Client: My target is a GCN5 family acetyltransferase from Xanthomonadales, possibly just one domain: MSDSPFLIRLARPDDDDFIIGLVPRFVDFTLPAWRRRNECIEGIRKDLSEHLEDSPANSFMFVAEDRESGRRLGFVHLQKTQDFFNGRTNCHISDLAVSPKQEGRGIGRALLDHSREWAHEHHCHMITLAVFPGNERARKMYEAAGFDVDLVRMAMPLS

The starting design is a 65-residue minibinder: MKKNLSKGEREEFFRKLFSLADKYYQKIRSSLADNPDSPKVQEYARDYLEILLERFEKLFRKYFG

What is the site like?

Consultant: Target strands present L10, F60 and F62, flanked by helices carrying P13, D16, W118, E121 and H122 and a loop around S55. All structures and outcomes here come from comparing computed models, not from measurement. Each variant is judged against the template, the best design so far.

Client: Binder R55, in helix 2, touches target P13, salt-bridges D16 and hydrogen-bonds to L52's backbone. Does R55Q improve binding?

Consultant: No, predicted binding stays about the same. Glutamine keeps only P13, but new hydrogen bonds elsewhere may compensate.

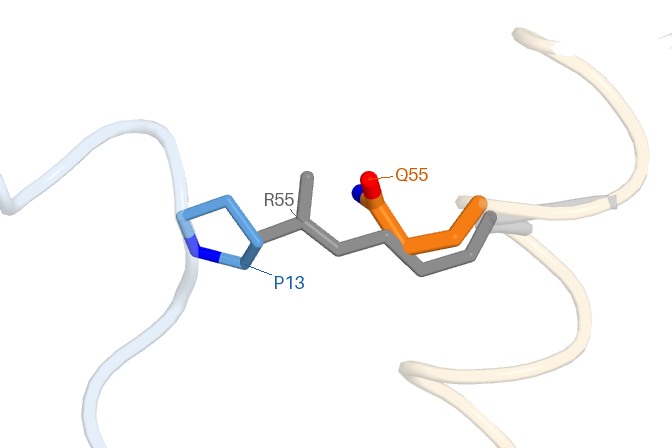
R55Q near target P13, with the old binder overlaid on the new pose, the old side chain gray, the new orange and the target blue. Here and below, any dashes link polar atoms that lie close in one sampled model; a bond that most other predictions lack is treated as absent in the text.

Client: Binder R29, in helix 1, has no steady target contact. If R29D were the only difference, would binding remain the same?

Consultant: No, it is predicted to increase, and this becomes the template. Aspartate makes no steady contact either, so contacts don't explain the gain.

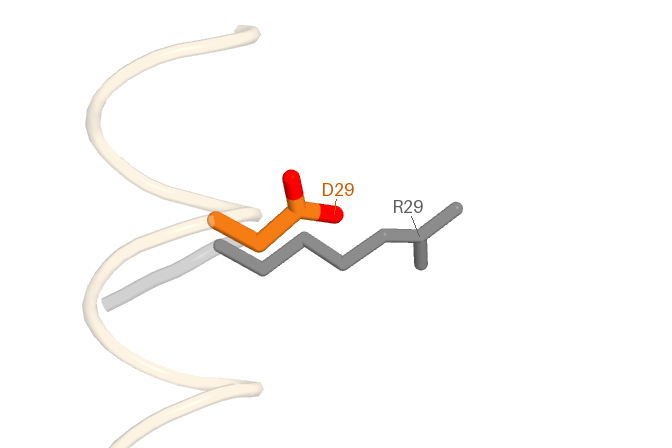
R29D, with no target residue close enough to draw.

Client: Binder Y44, in helix 2, rests against target L10, F62, W118 and H122. Any benefit from Y44E?

Consultant: No predicted benefit, no harm. Glutamate hydrogen-bonds to W118 and H122, apparently offsetting the lost packing.

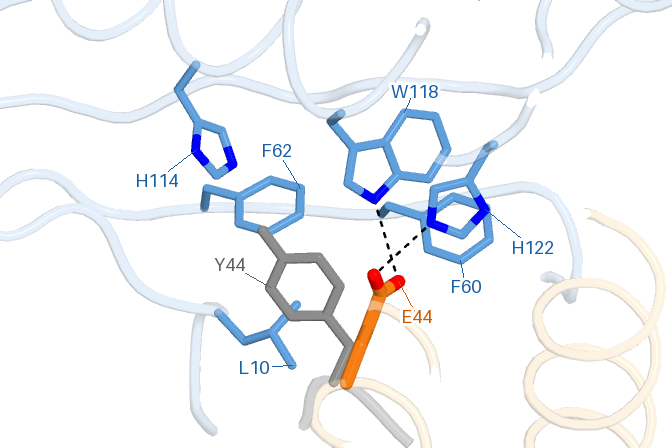
Y44E among target L10, F62, W118 and H122.

Client: Binder K27, in helix 1, hydrogen-bonds to target S55, P56 and S59 and touches A57 and F60. Binder E54 salt-bridges target R12 and touches P13. What happens to affinity with K27Q+E54D?

Consultant: Predicted affinity falls sharply, and the binder has no reliable placement. Both shorter side chains may miss their partners, but their effects can't be separated.

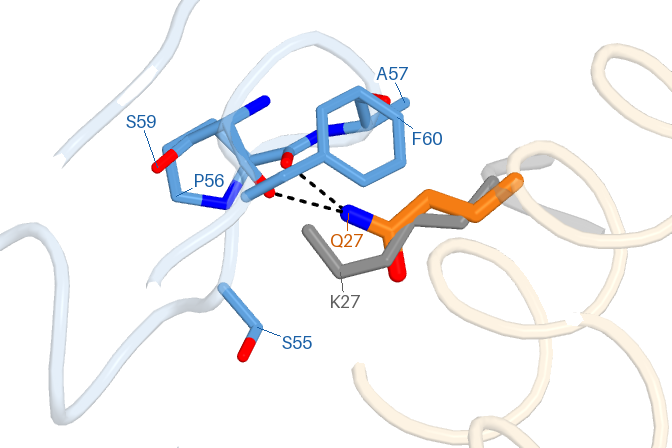
K27Q beside target S55, P56, A57, S59 and F60.

Client: Binder Y24 touches and hydrogen-bonds to target S55, while binder K40 lies against target E117 in a salt bridge. Does Y24H+K40M bind better?

Consultant: Yes, predicted binding goes up, and both mutations join the template. Histidine only grazes S55, while methionine spreads over target E117, W118 and E121. That flexible nonpolar chain plausibly helps, though neither mutation is tested alone.

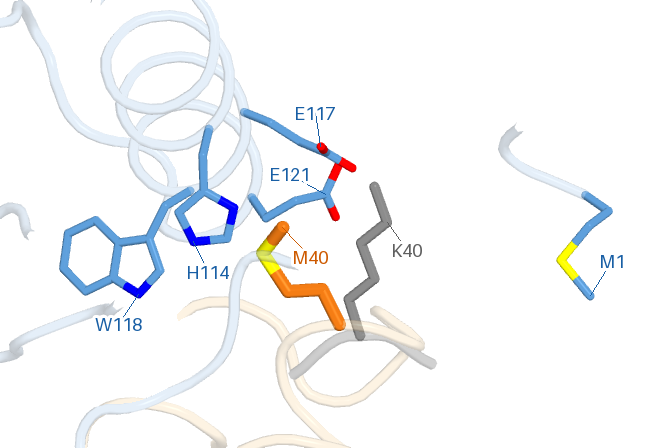
K40M beside target E117, W118 and E121.

Client: Binder K27 bonds to the backbone of target S55, P56 and S59, and binder R55 meets target P13 and D16. With K27A+R55N, would binding remain the same?

Consultant: No, it is predicted to decrease greatly. Alanine still touches target A57 and F60 but loses the hydrogen bonds, and asparagine loses the salt bridge. Since R55Q was tolerated, I suspect the lysine's removal, without proof.

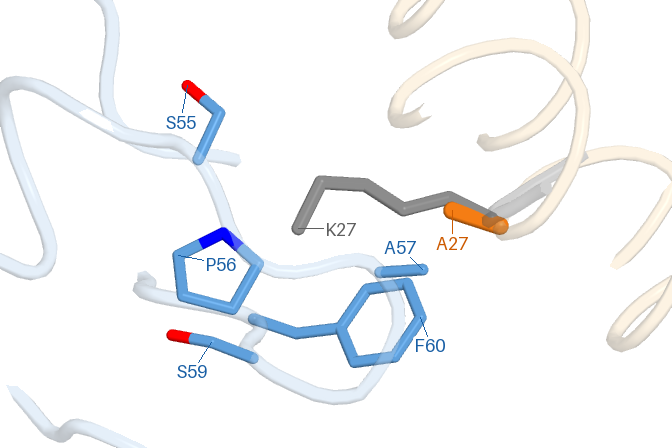
K27A beside target S55, P56, A57, S59 and F60.

Client: Binder M40 covers target E117, W118 and E121. Any benefit from M40F?

Consultant: None, it's a predicted liability. Phenylalanine also reaches target H114, but binder V41 loses target H122 and binder Y44 loses W118. The rigid ring probably displaces its neighbors.

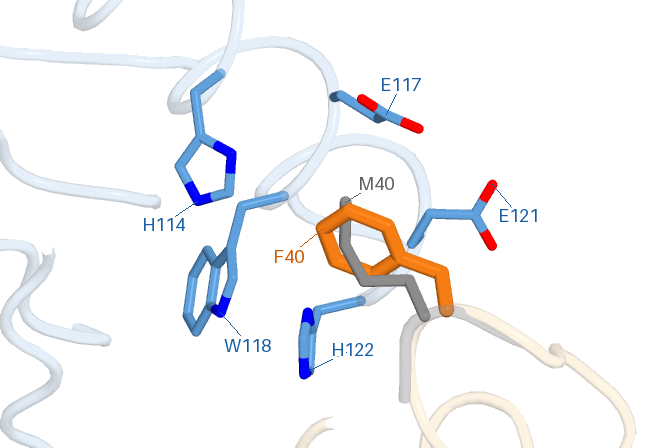
M40F beside target H114, E117, W118 and E121.

Client: Binder V41 touches target H122, and binder Y44 touches target L10, F62, H114 and W118. What does V41I+Y44Q do to affinity?

Consultant: Predicted affinity holds steady. Isoleucine adds target E121, while glutamine keeps L10 and F62. The aromatic ring again seems dispensable.

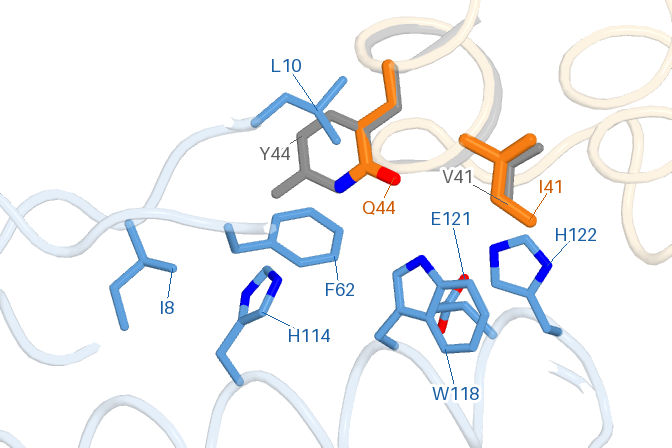
V41I+Y44Q near target L10, F62, W118, E121 and H122.

Client: Binder D34 salt-bridges target K80 and hydrogen-bonds to H122. Binder N35, in the loop, hydrogen-bonds to target E121 and touches H123. Does D34L+N35A improve binding?

Consultant: No, it is predicted to bind far worse. Both replacements merely brush those partners, presumably because nonpolar side chains can't sustain this polar network.

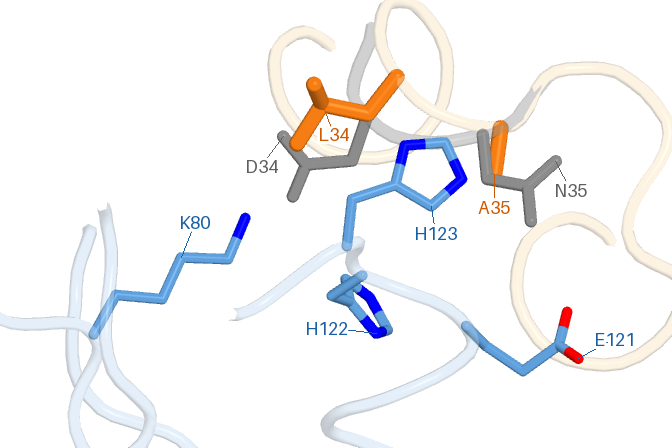
D34L+N35A near target K80, E121, H122 and H123.

Client: Binder K23 touches target S55, and binder E54 meets target R12 and P13. With K23N+E54Q, would binding remain the same?

Consultant: Yes, roughly, by prediction. Glutamine keeps P13, but both salt bridges to R12 disappear, including binder E50's. Asparagine's new hydrogen bonds to the backbone of target D54 and S55 may make up the difference.

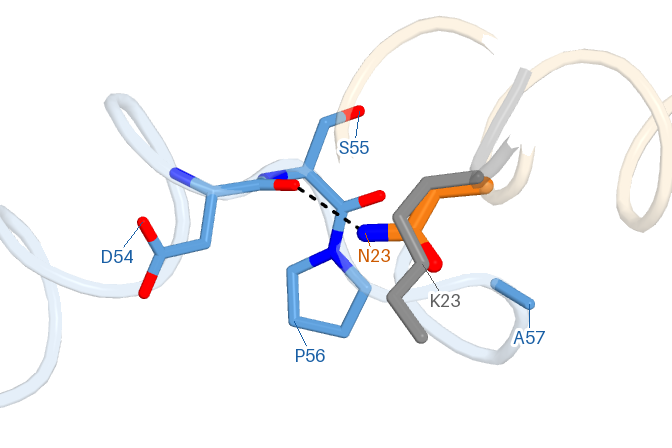
K23N beside target D54, S55 and P56.

Client: Binder Y25 has no steady target contact, and binder V41 touches target H122. Any benefit from Y25A+V41I?

Consultant: No gain or loss is predicted. Alanine stays off the target, suggesting this position contributes little, and isoleucine again adds target E121.

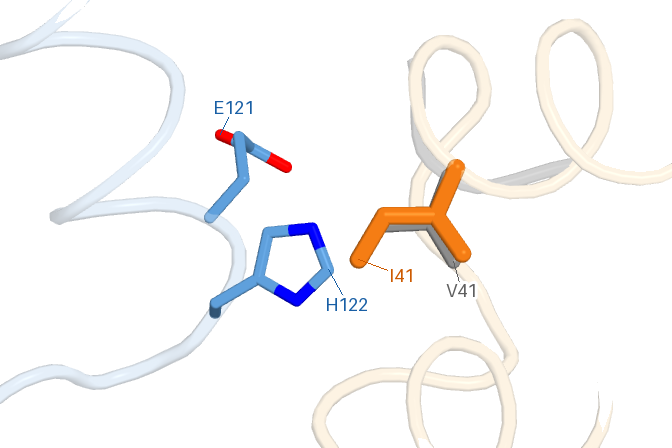
V41I beside target E121 and H122.

Client: Binder S30 only grazes target K80. What happens to affinity with S30T?

Consultant: Predicted affinity holds steady. Threonine grazes K80 too, so its extra methyl seems to find nothing to grip.

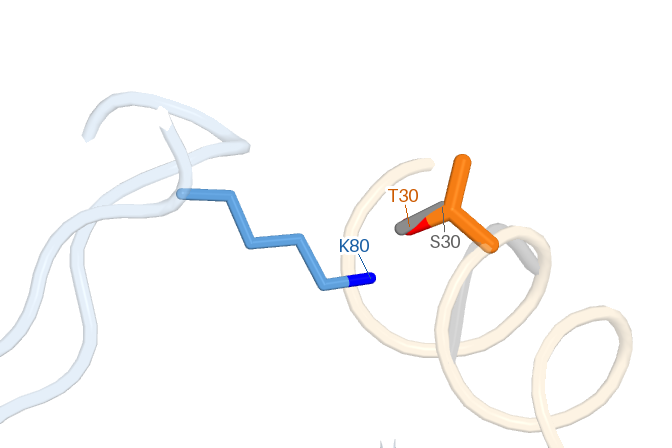
S30T near target K80.

Client: Does V41I alone, at the contact with target H122, improve binding?

Consultant: No, predicted binding barely moves. Isoleucine reaches target E121, but binder N35 loses a hydrogen bond to that residue, probably an even trade.

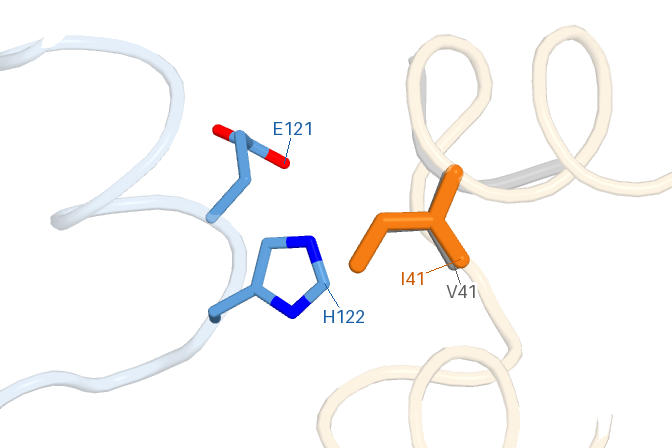
V41I against target E121 and H122.

Client: Binder D34 engages target K80 and H122. If D34N were the only difference, would binding remain the same?

Consultant: No, it is predicted to decrease. Asparagine forms hydrogen bonds involving backbone atoms at target H122 and H123, but the K80 salt bridge is gone. The two side chains are similar in size, so the charge likely matters.

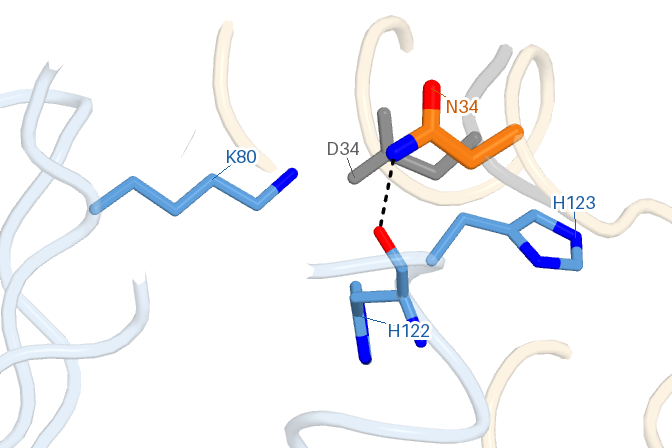
D34N near target K80, H122 and H123.

Client: Binder H24 skims target S55, and binder S30 skims target K80. Any benefit from H24F+S30T?

Consultant: No predicted benefit, no harm. Phenylalanine settles against S55, but a small polar residue probably offers a ring little. Threonine still hardly reaches K80.

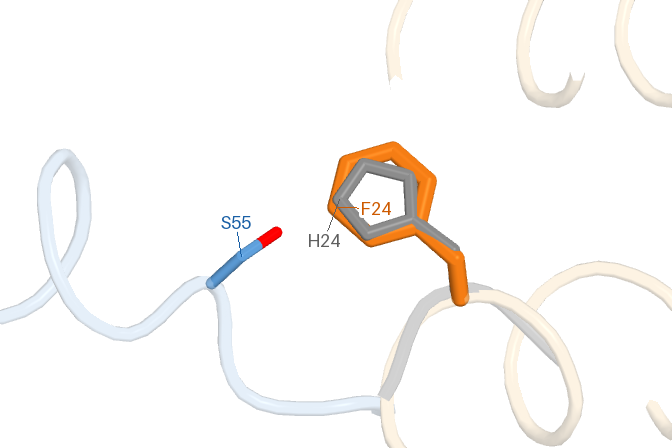
H24F beside target S55.

Client: Binder S30 grazes target K80, and binder R55 meets target P13 and D16. What happens to affinity with S30A+R55E?

Consultant: Predicted affinity falls steeply. Alanine still grazes K80, while glutamate loses D16 and scarcely reaches P13, and binder E50 lets go of target R12. Repulsion from D16 is plausible, although R55E isn't isolated.

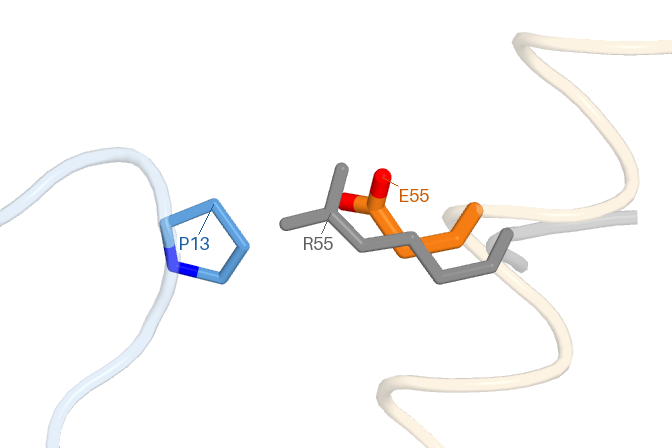
R55E near target P13, with the old binder overlaid on the new pose.

Client: Binder Y44 contacts target L10, F62, H114 and W118. Does Y44L improve binding?

Consultant: No, it is predicted to bind worse. Leucine keeps only L10 and F62. So did glutamine, without a penalty, so lost packing alone doesn't explain this. Tyrosine, glutamate and glutamine all have polar tips, which may suit the nearby target histidines.

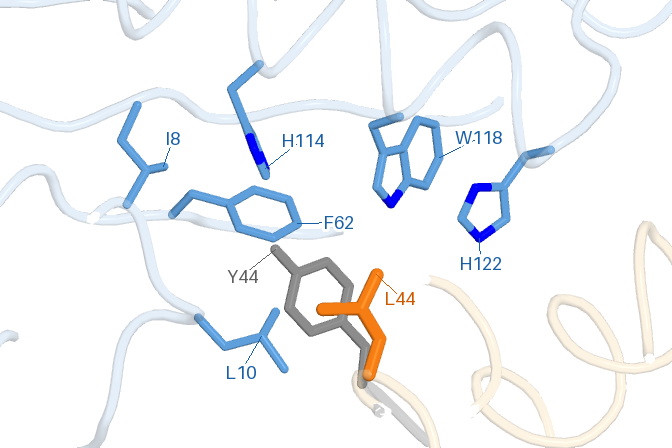
Y44L among target L10, F62, H114 and W118.

Client: Binder I51, in helix 2, sits against target L10 and R12. If I51S were the only difference, would binding remain the same?

Consultant: No, a large decrease is predicted. Serine loses both and only brushes target P13, and binder Y44 loses L10 too. Isoleucine probably anchors the helix by burying nonpolar surface.

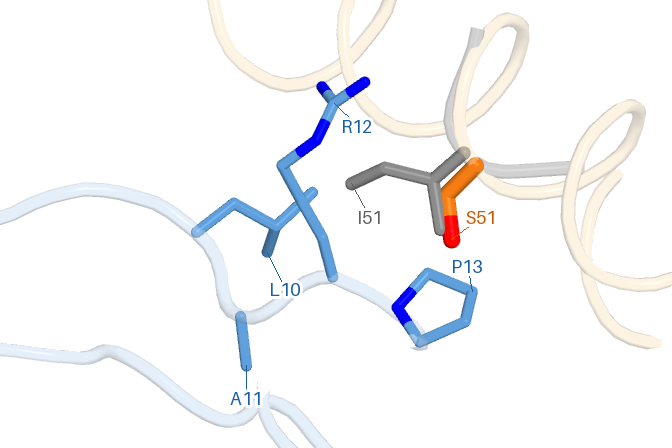
I51S near target L10, A11, R12 and P13.

Client: Which design is best overall?

Consultant: The one carrying Y24H+R29D+K40M, predicted to bind far better than the start, with a confidently modelled interface: MKKNLSKGEREEFFRKLFSLADKHYQKIDSSLADNPDSPMVQEYARDYLEILLERFEKLFRKYFG

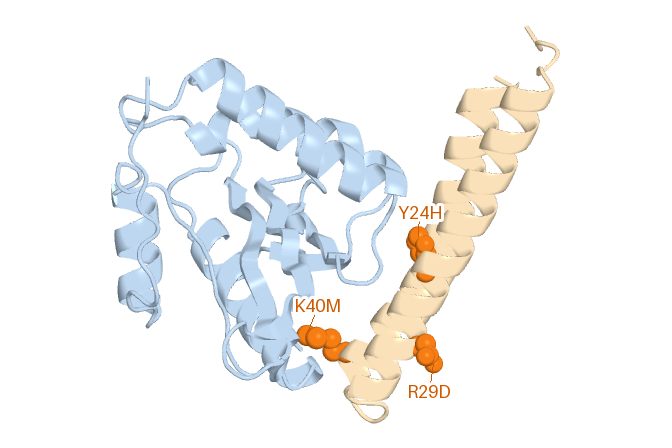
The final complex, target pale blue and binder pale orange, with side chains that differ from the start as orange spheres.

Client: So what does this target want?

Consultant: The predictions favor a substantial nonpolar side chain at binder 51 against target L10 and R12, and a negative charge at binder 34 facing target K80. They also support keeping binder K27 against the target's S55 loop and binder N35 beside target E121, though those changed only in paired mutations. Binder 40 does better with methionine than phenylalanine over target W118, and binder 44 accepts tyrosine, glutamate or glutamine. Aspartate is favored at binder 29 for reasons unseen, while conservative changes at binder 30 and 41 matter little.

They argue against serine at binder 51, leucine at 44, a neutral residue at 34 and, less certainly, a negative charge at 55 near target D16.